Side-chain replacements in a nanobody against a metagenomic tail protein

A tyrosine on a short helix lay at the heart of the site studied here, among glutamines, threonines and a few nonpolar side chains. The target was a tail protein from metagenomes, possibly a single domain of it, and the binder was a 121-residue nanobody. All structures and binding outcomes below came from computational prediction, and none was measured.

Target sequence: MANPNYEFQGLPDETERIVVTDVAQQFTTAQYMKNSSPAIAVVITCETHQIRFCLGGSTPTAGATGLGHILYVGQSLRLSSGRAIQTFSFINHTDQSAGVIQATWEFEPGV

Starting nanobody: QVQLVESGGRLVQTGGSLRLSCAASGDTSSINELGWFRQAPGKEREFVAAIFWGNGRAYYADSVAGRFTISRDNAKNTVALQMNSLKPEDTAIYYCAADVLSDTDSFEFYWGQGTQVTVSS

Co-folded model of the target and the binder:
Amino acid sequence: MANPNYEFQGLPDETERIVVTDVAQQFTTAQYMKNSSPAIAVVITCETHQIRFCLGGSTPTAGATGLGHILYVGQSLRLSSGRAIQTFSFINHTDQSAGVIQATWEFEPGV
Amino acid sequence: QVQLVESGGRLVQTGGSLRLSCAASGDTSSINELGWFRQAPGKEREFVAAIFWGNGRAYYADSVAGRFTISRDNAKNTVALQMNSLKPEDTAIYYCAADVLSDTDSFEFYWGQGTQVTVSS
Repeated sequence: MANPNYEFQGLPDETERIVVTDVAQQFTTAQYMKNSSPAIAVVITCETHQIRFCLGGSTPTAGATGLGHILYVGQSLRLSSGRAIQTFSFINHTDQSAGVIQATWEFEPGV
Repeated sequence: QVQLVESGGRLVQTGGSLRLSCAASGDTSSINELGWFRQAPGKEREFVAAIFWGNGRAYYADSVAGRFTISRDNAKNTVALQMNSLKPEDTAIYYCAADVLSDTDSFEFYWGQGTQVTVSS
């Protein structure tokens, strides 16, 4: 059972530089699993060029009429649930723009 | 709940090949990814390969890229790991693992019992 009176602050682990592509991507279990334990959160910052993303199982598409939220250069996003991390899907807003996200994974203490 | 059963681990010679299989059963409709981890004695469990269930995209650890291939069998709930050009450092217990989407904020991650692969010099 979770401890309802204890505020979790995940321990930051390595920062990963991810080049965003023109084909929708997701995070992989290789990225969010450490020693058989999943991350509890990820902090993402967008740089170089804006990207599109979806949550909940939808697939983003590029272009001015594409599907997905826009994460602008310099904006950050924190995903703090397993479902959000698993379903976060992202793509370049504009083909060949080579957007980048920097991602830092947070794990429970003692992992 | 998801149950995973690995098979195919055995002793092989350096340079040999081996095919592992993993069958998933139970409540398999929400599998996000299915794949393989391995653990050598005294080491941390490490990622080997996985496949996204929805679109079939596969990905690999750098240490096995080009030598191992993960595939889905025509039966929807089975993955196979073809291991070629085996090295002694591939010796490990290989675990099938399923990353399952649940209705909660928590991850649901399931492990098989493991199958031993031993690569002799």

Residues are numbered sequentially along each chain, without an antibody numbering scheme. In the starting model, the target's Tyr32 met the binder's Glu33 in CDR1 and Asp99 and Phe107 in CDR3, while CDR2 lay along target Gln26, Thr28 and Thr29. Every replacement was made in the binder, and each mutant was built from and compared with the baseline, the best design up to that point.

1. Think of Asn32Leu as a large downgrade to predicted binding. In CDR1, the asparagine had only grazed the target's Gln26, Tyr32 and Gln86, yet the mutant could not be placed reliably on the target. Those neighbors all carry polar groups, which may have made them poor company for a side chain unable to form hydrogen bonds.

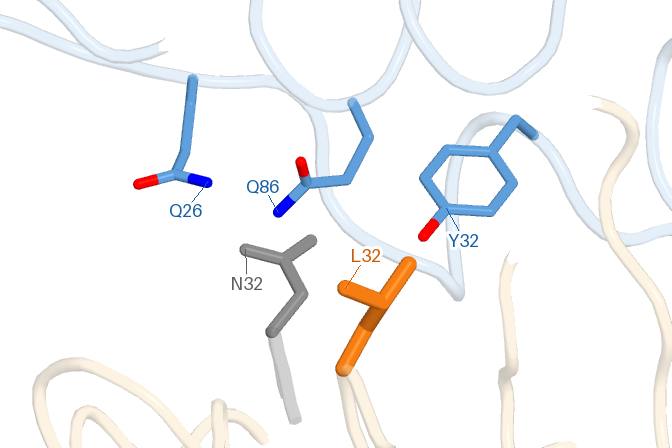
Asn32Leu beside target Gln26, Tyr32 and Gln86, with the old side chain in gray, the new one in orange and target residues in blue. Throughout, dashed lines are the polar contacts of just the one model drawn; the text follows the consensus of the predictions, so the two can differ.

2. Against the target, the Arg57Lys/Tyr59Gln/Phe107Glu mutant was predicted to perform far worse than the baseline, with no dependable binding mode. In CDR2, Arg57 had been peripheral, whereas Tyr59 had rested on target Thr28 and hydrogen-bonded to Thr29. Phe107 had nestled among target Tyr32, Pro38, Gly82, Ile85 and Gln86. Burying a charge in that largely nonpolar pocket was probably costly, though its effect was not isolated.

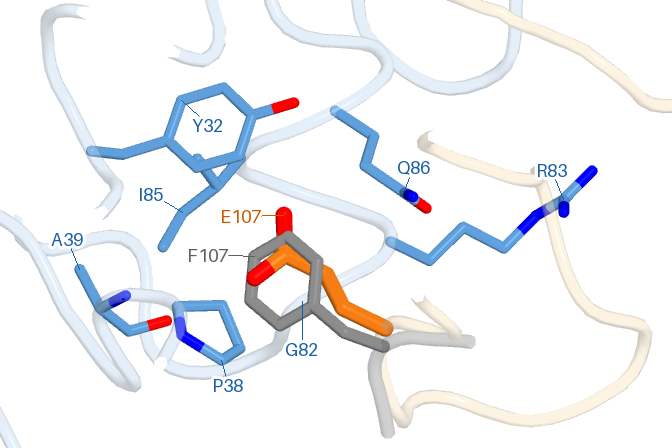
Phe107Glu among target Tyr32, Pro38, Gly82, Ile85 and Gln86.

3. The predicted outcome of Phe52Gln/Asp103Trp/Phe109Ala was a severely destabilized complex. Phe52 in CDR2 had covered target Gln26 and Thr28. In CDR3, Phe109 had lain against target Thr29 and Met33, and Asp103 had been at the fringe of target Arg83. Losing both phenyl rings may explain why no clear pose emerged, but the bulky tryptophan could also have interfered.

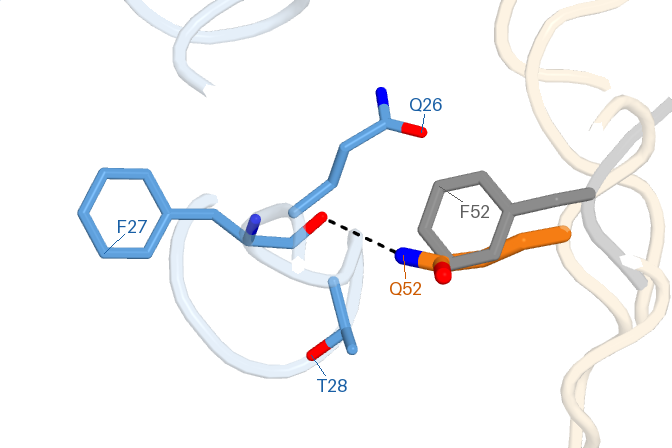
Phe52Gln next to target Gln26, Phe27 and Thr28.

4. Think of Glu33Leu as an upgrade to predicted binding. The glutamate had hydrogen-bonded to the target's Tyr32 and Thr29 backbone, whereas leucine simply leaned on Thr28. The binder's framework Phe37 gained contact with target Thr29, while its Tyr59 lost its hydrogen bonds to that residue. Avoiding the cost of stripping water from a carboxylate may have helped in this setting, although the contacts alone did not explain the gain. This mutant became the baseline.

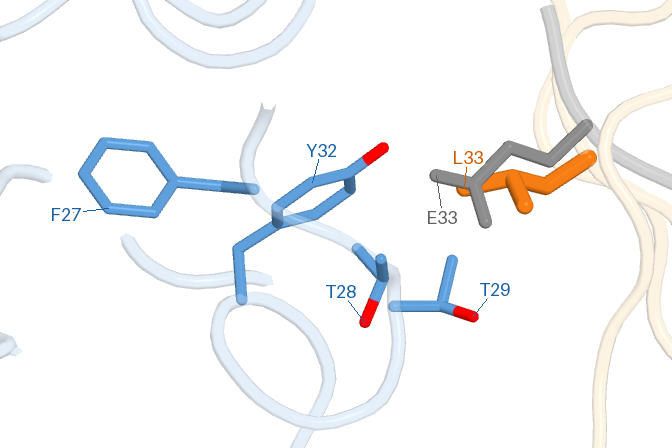
Glu33Leu near target Phe27, Thr28, Thr29 and Tyr32.

5. Against the target, Leu33Phe/Phe107Thr/Phe109Val fared far worse than the baseline in the prediction, and its placement was uncertain. The replacements enlarged the side chain facing target Thr28 and shrank both CDR3 phenylalanines. Phe107 had filled its pocket, and Phe109 by now touched target Thr29, Tyr32, Met33 and Pro38. Short, branched side chains probably could not cover the same surface.

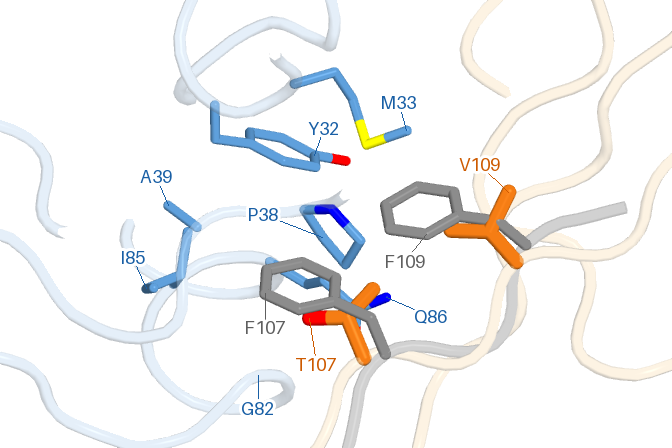
Phe107Thr and Phe109Val facing target Tyr32, Met33, Pro38 and Ile85.

6. The computed outcome of Thr104Asn was a sharp loss of complex stability, leaving no trustworthy pose. This CDR3 threonine had merely brushed target Arg83, so its contacts did not account for the result. An effect on the shape of the loop was one possibility.

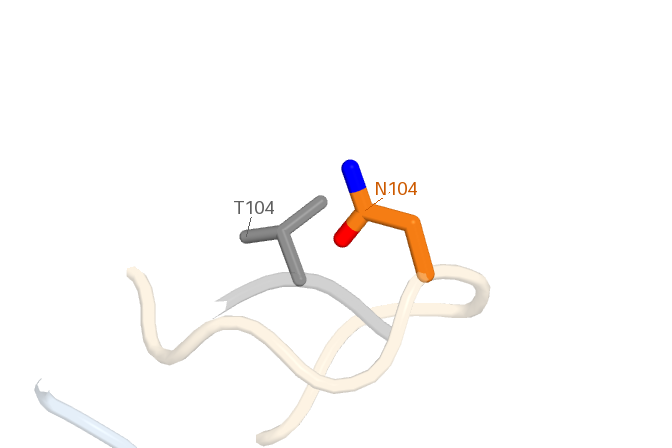
Thr104Asn laid onto the baseline pose, with no target residue close enough to be drawn.

7. Think of Asn32Leu/Leu34Met/Ser106Thr as a major downgrade to expected binding, with no settled position on the target. Binder Asn32 had lightly touched target Tyr32 and Gln86, Ser106 had skimmed target Gly82, and Leu34 had made no lasting contact. Asn32Leu had already been harmful alone in the starting design, so little could be concluded about its companions.

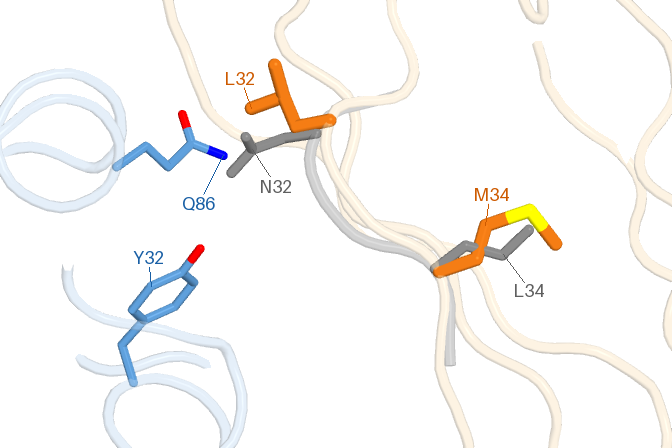
Asn32Leu and Leu34Met laid onto the baseline pose, near target Tyr32 and Gln86.

8. Against the target, Phe52Leu/Leu101Phe/Phe109Leu was predicted to do far worse than the baseline and could not be docked convincingly. Leucines replaced the rings that had met target Gln26 and Thr28 and the patch around target Met33, while a ring replaced the leucine beside target Gln86. All three positions stayed hydrophobic, which suggested that shape mattered at one or more of them.

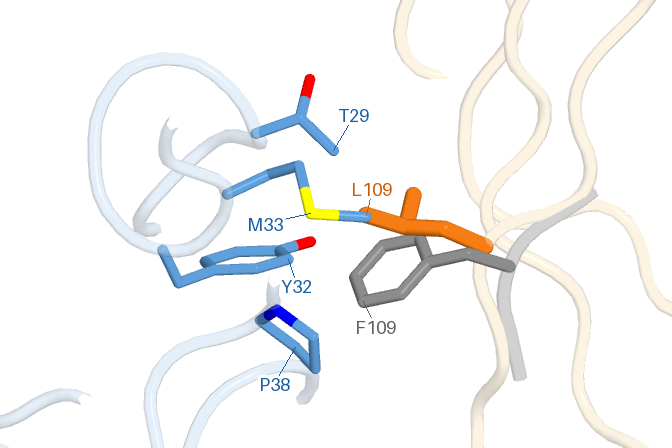
Phe109Leu laid onto the baseline pose, facing target Thr29, Tyr32, Met33 and Pro38.

9. The modelled outcome of Ser106Tyr was a much less stable complex with no well-defined arrangement. The serine had made only glancing contact with target Gly82, too little to explain the loss. It did lie between the binder's Asp105 and Phe107, both engaged with the target, and a large ring might have disturbed that stretch of CDR3.

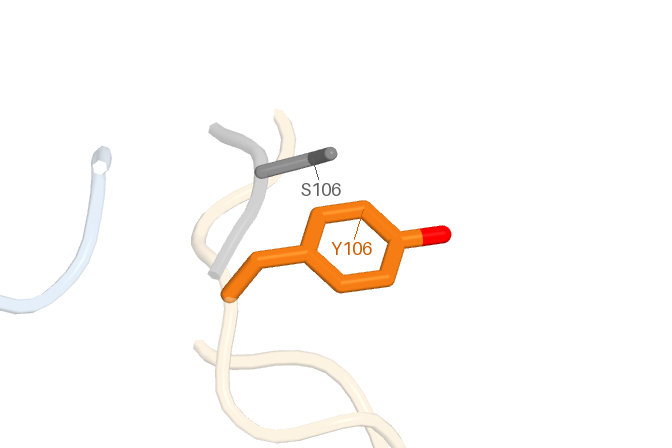
Ser106Tyr laid onto the baseline pose, with no target residue near enough to appear.

10. Think of Leu33Asn/Phe52Ile/Val100Arg as a steep downgrade to predicted binding. Binder Leu33 and Phe52 had both rested against target Thr28, and the backbone of Val100 had hydrogen-bonded to target Gln86. No reliable pose remained. Altered packing around Thr28 or a long, charged side chain in CDR3 could each have been responsible.

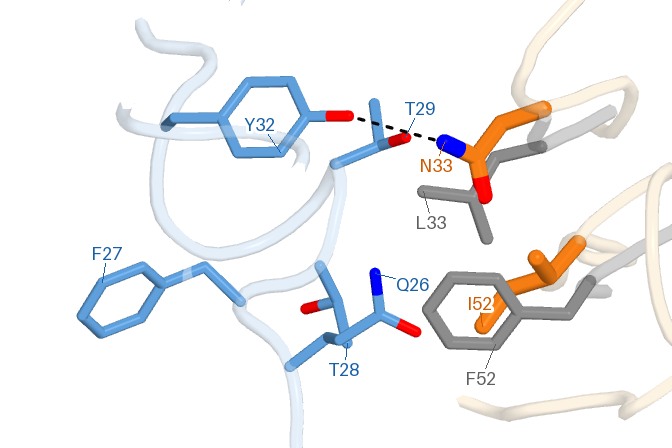
Leu33Asn and Phe52Ile beside target Gln26, Thr28, Thr29 and Tyr32.

11. Against the target, Leu33Ala/Tyr59Trp/Asp105Asn was computed to perform far worse than the baseline, and its orientation was unresolved. The first two replacements shrank one side chain and enlarged another over target Thr28. Asp105 had touched target Ser81 and formed a backbone-to-backbone hydrogen bond with Gly82. Asparagine could in principle keep that bond, but it removed a negative charge near target Arg83. These effects could not be separated.

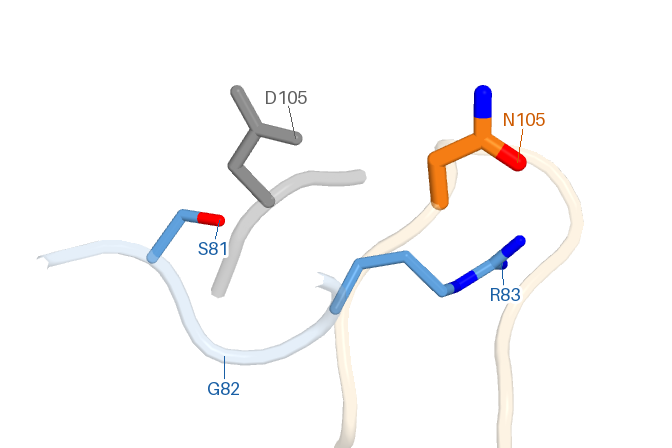
Asp105Asn laid onto the baseline pose, by target Ser81, Gly82 and Arg83.

12. The predicted outcome of Leu101Tyr was a greatly weakened complex that lacked a credible pose. The CDR3 leucine had lain against target Gln86. Tyrosine offered a larger, more rigid side chain with a hydroxyl, which the surrounding residues of this baseline apparently did not accommodate.

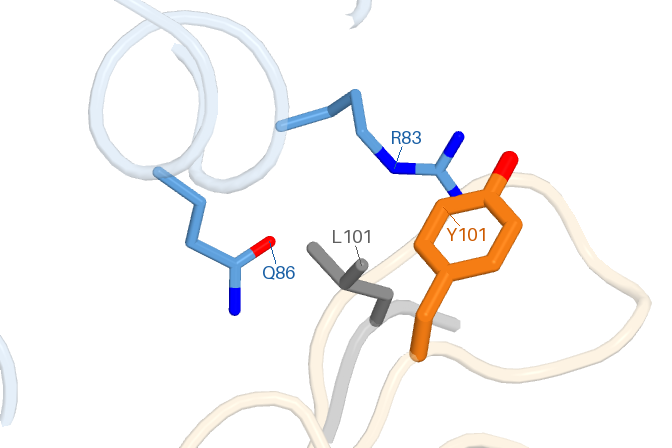
Leu101Tyr laid onto the baseline pose, near target Arg83 and Gln86.

13. Think of Val100Leu as a large downgrade to computed binding, with the nanobody's position left in doubt. Valine had bonded to target Gln86 through its backbone, which leucine shares, so the contacts offered no direct explanation. Its compact, branched side chain may have helped hold the loop in a suitable conformation.

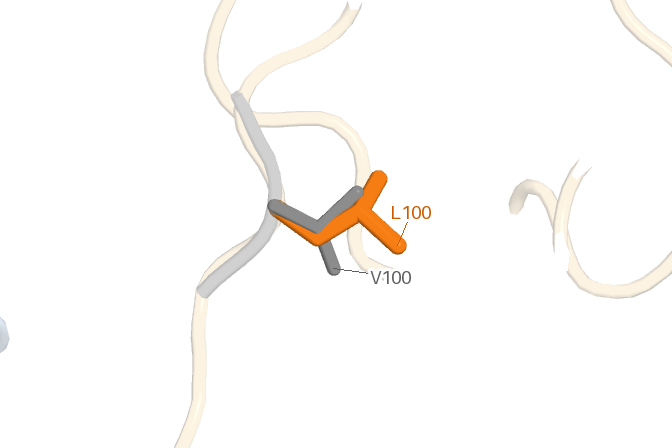
Val100Leu laid onto the baseline pose, with no target residue within drawing range.

14. Against the target, Asp99Ser was predicted to perform far worse than the baseline, yielding no firm pose. The aspartate had sat against target Thr29 and Tyr32 and hydrogen-bonded to both Tyr32 and Gln86, linking the two helices of the site. Serine, shorter and uncharged, probably could not bridge them. Because this replacement was made alone, it was good evidence for the importance of Asp99.

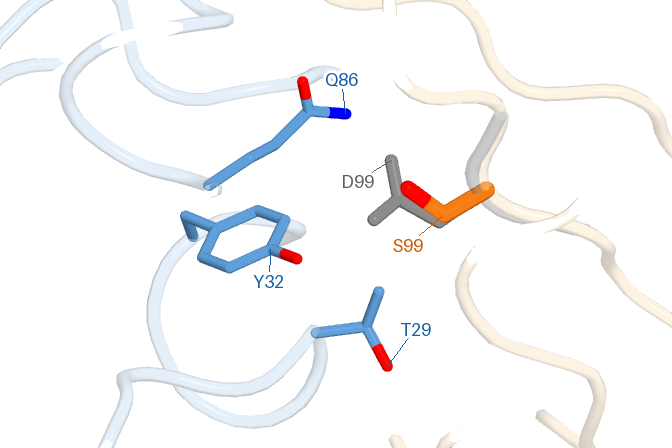
Asp99Ser laid onto the baseline pose, among target Thr29, Tyr32 and Gln86.

15. The expected outcome of Ala50Gly/Thr104Ala/Phe109Gly was a strongly destabilized complex of uncertain geometry. Ala50 in CDR2 and Thr104 had only just reached target Thr29 and Arg83, respectively. Glycine at position 109 removed the whole side chain that had covered target Thr29, Tyr32, Met33 and Pro38. That was a plausible cause, although Thr104 had also proved sensitive.

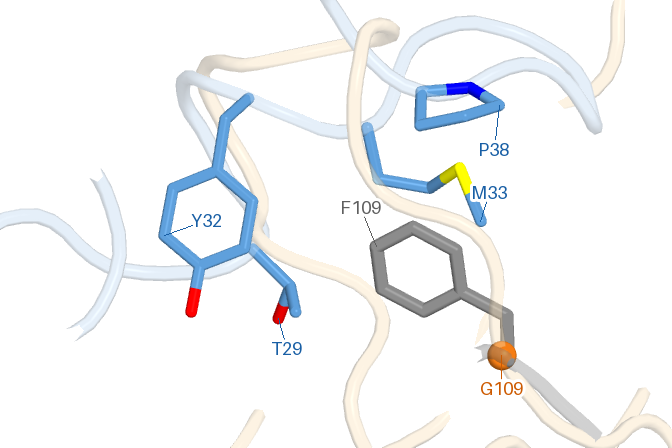
Phe109Gly laid onto the baseline pose, opposite target Thr29, Tyr32, Met33 and Pro38.

16. Think of Phe52Met/Asp103Gly/Phe107Tyr as a severe downgrade to predicted binding, with no convincing pose. Methionine took away the flat ring over target Gln26 and Thr28, and glycine removed a carboxylate near target Arg83 while probably loosening CDR3. Tyrosine added a hydroxyl to the pocket lined by target Pro38 and Ile85, where it may have lacked room or a partner. No single cause could be assigned.

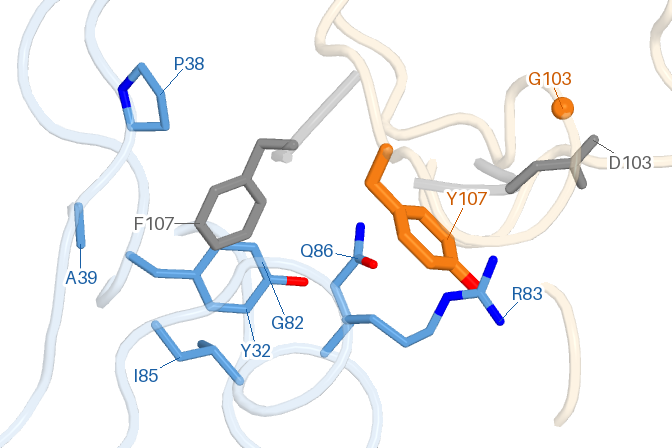
Phe107Tyr and Asp103Gly laid onto the baseline pose, near target Tyr32, Pro38, Arg83 and Ile85.

17. Against the target, Asn32Lys/Tyr59Asn/Leu101Tyr was predicted to perform better than the baseline, and all three replacements were carried forward. Where asparagine had hardly reached the target, Lys32 lay along its Gln26 and Gln86 and hydrogen-bonded to its Tyr32 and the backbones of Phe27 and Gln86. A long side chain ending in a hydrogen-bond donor seemed to suit this polar spot. Tyr101 kept the contact with target Gln86, added Thr87 and hydrogen-bonded to Gln26, while Asn59 mostly withdrew from target Thr28. Elsewhere, binder Asp99 gained a hydrogen bond to target Thr29, and Trp111 lost touch with target Ser36. Since Leu101Tyr alone had been harmful, the tyrosine evidently depended on one or both of its companions.

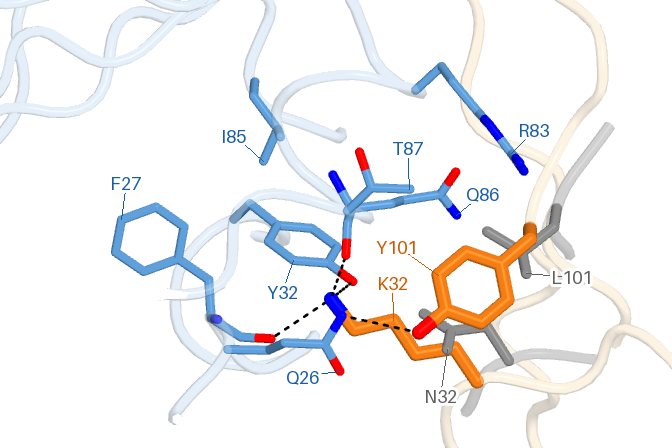
Asn32Lys and Leu101Tyr with target Gln26, Phe27, Tyr32, Gln86 and Thr87.

18. The predicted outcome of Tyr101Gln was a heavy loss of stability, and no reliable pose was found. Glutamine could still form hydrogen bonds, but it lacked the ring that had spread over target Gln86 and Thr87 and carried a hydroxyl to Gln26. Alongside the binder's Lys32 and Asn59, that breadth and reach appeared to matter.

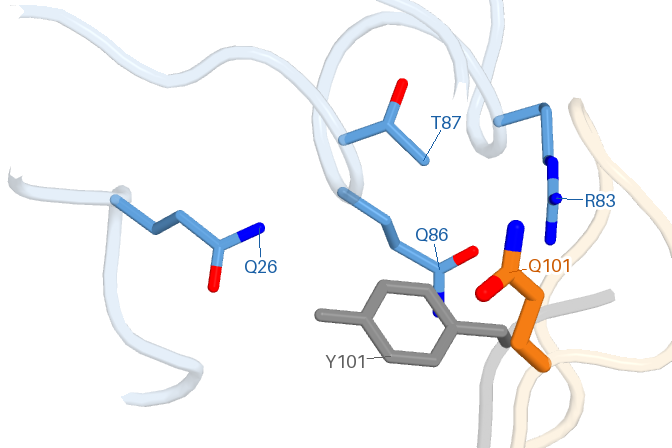
Tyr101Gln laid onto the baseline pose, beside target Gln26, Arg83, Gln86 and Thr87.

19. Think of Leu33Glu as an upgrade to predicted binding, and one that was retained. Leucine had touched only target Thr28, whereas the restored glutamate met Thr28 and Thr29 and hydrogen-bonded to both the side chain and backbone of Thr29. Binder Trp111 regained target Ser36. In exchange, Lys32 lost its contact with target Gln26 and its bond to the Gln86 backbone, and Phe109 drew away from target Pro38. The opposite replacement had helped earlier, so the preference here seemed to depend on context. Perhaps the neighboring Lys32 now offset the charge, or the smaller Asn59 left Thr29 more accessible.

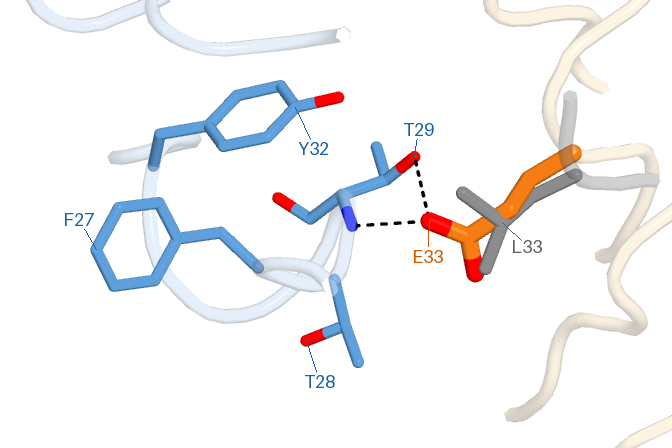
Leu33Glu near target Phe27, Thr28, Thr29 and Tyr32.

This last mutant was the best design overall. It differed from the start only by Asn32Lys/Tyr59Asn/Leu101Tyr, yet its predicted binding was far better and its interface was modelled with confidence.

Final nanobody: QVQLVESGGRLVQTGGSLRLSCAASGDTSSIKELGWFRQAPGKEREFVAAIFWGNGRANYADSVAGRFTISRDNAKNTVALQMNSLKPEDTAIYYCAADVYSDTDSFEFYWGQGTQVTVSS

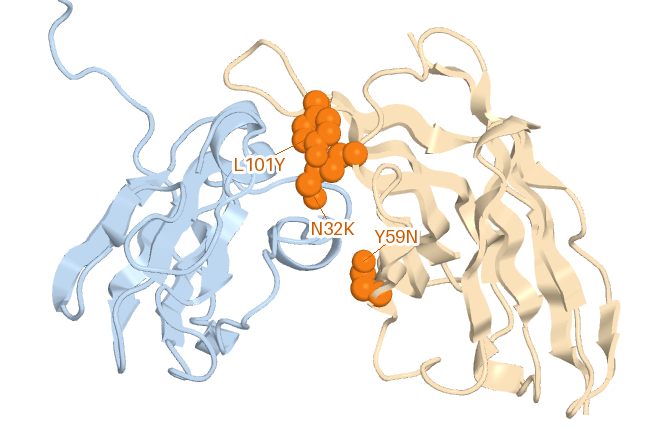
The whole final complex, with the target in pale blue, the binder in pale orange and the side chains that differ from the start as orange spheres.

For this target, the predictions favored a polar center bordered by aromatic rings. At the center, they favored binder Asp99 bonding to target Thr29, Tyr32 and Gln86, with the long donor Lys32 reaching target Tyr32 and the Phe27 backbone. Tyr101, over target Gln86 and Thr87, was favored only together with Lys32 and the small, polar Asn59. In that setting, glutamate was preferred to leucine at binder position 33, facing target Thr29.

Around the center, the best models kept Phe107 in the pocket by target Pro38 and Ile85, Phe109 against target Met33, and Phe52 over target Gln26 and Thr28. Every mutant that altered one of these rings scored poorly, though each also carried other replacements. The final model further relied on CDR3 backbone hydrogen bonds to target Gly82 and Gln86, and included a salt bridge from binder Asp103 to target Arg83.

The predictions argued against leucine at binder position 32, serine at 99 and glutamine at 101. They also disfavored the replacements tried at Val100, Thr104 and Ser106, whose side chains made little or no contact with the target but may have kept CDR3 in shape.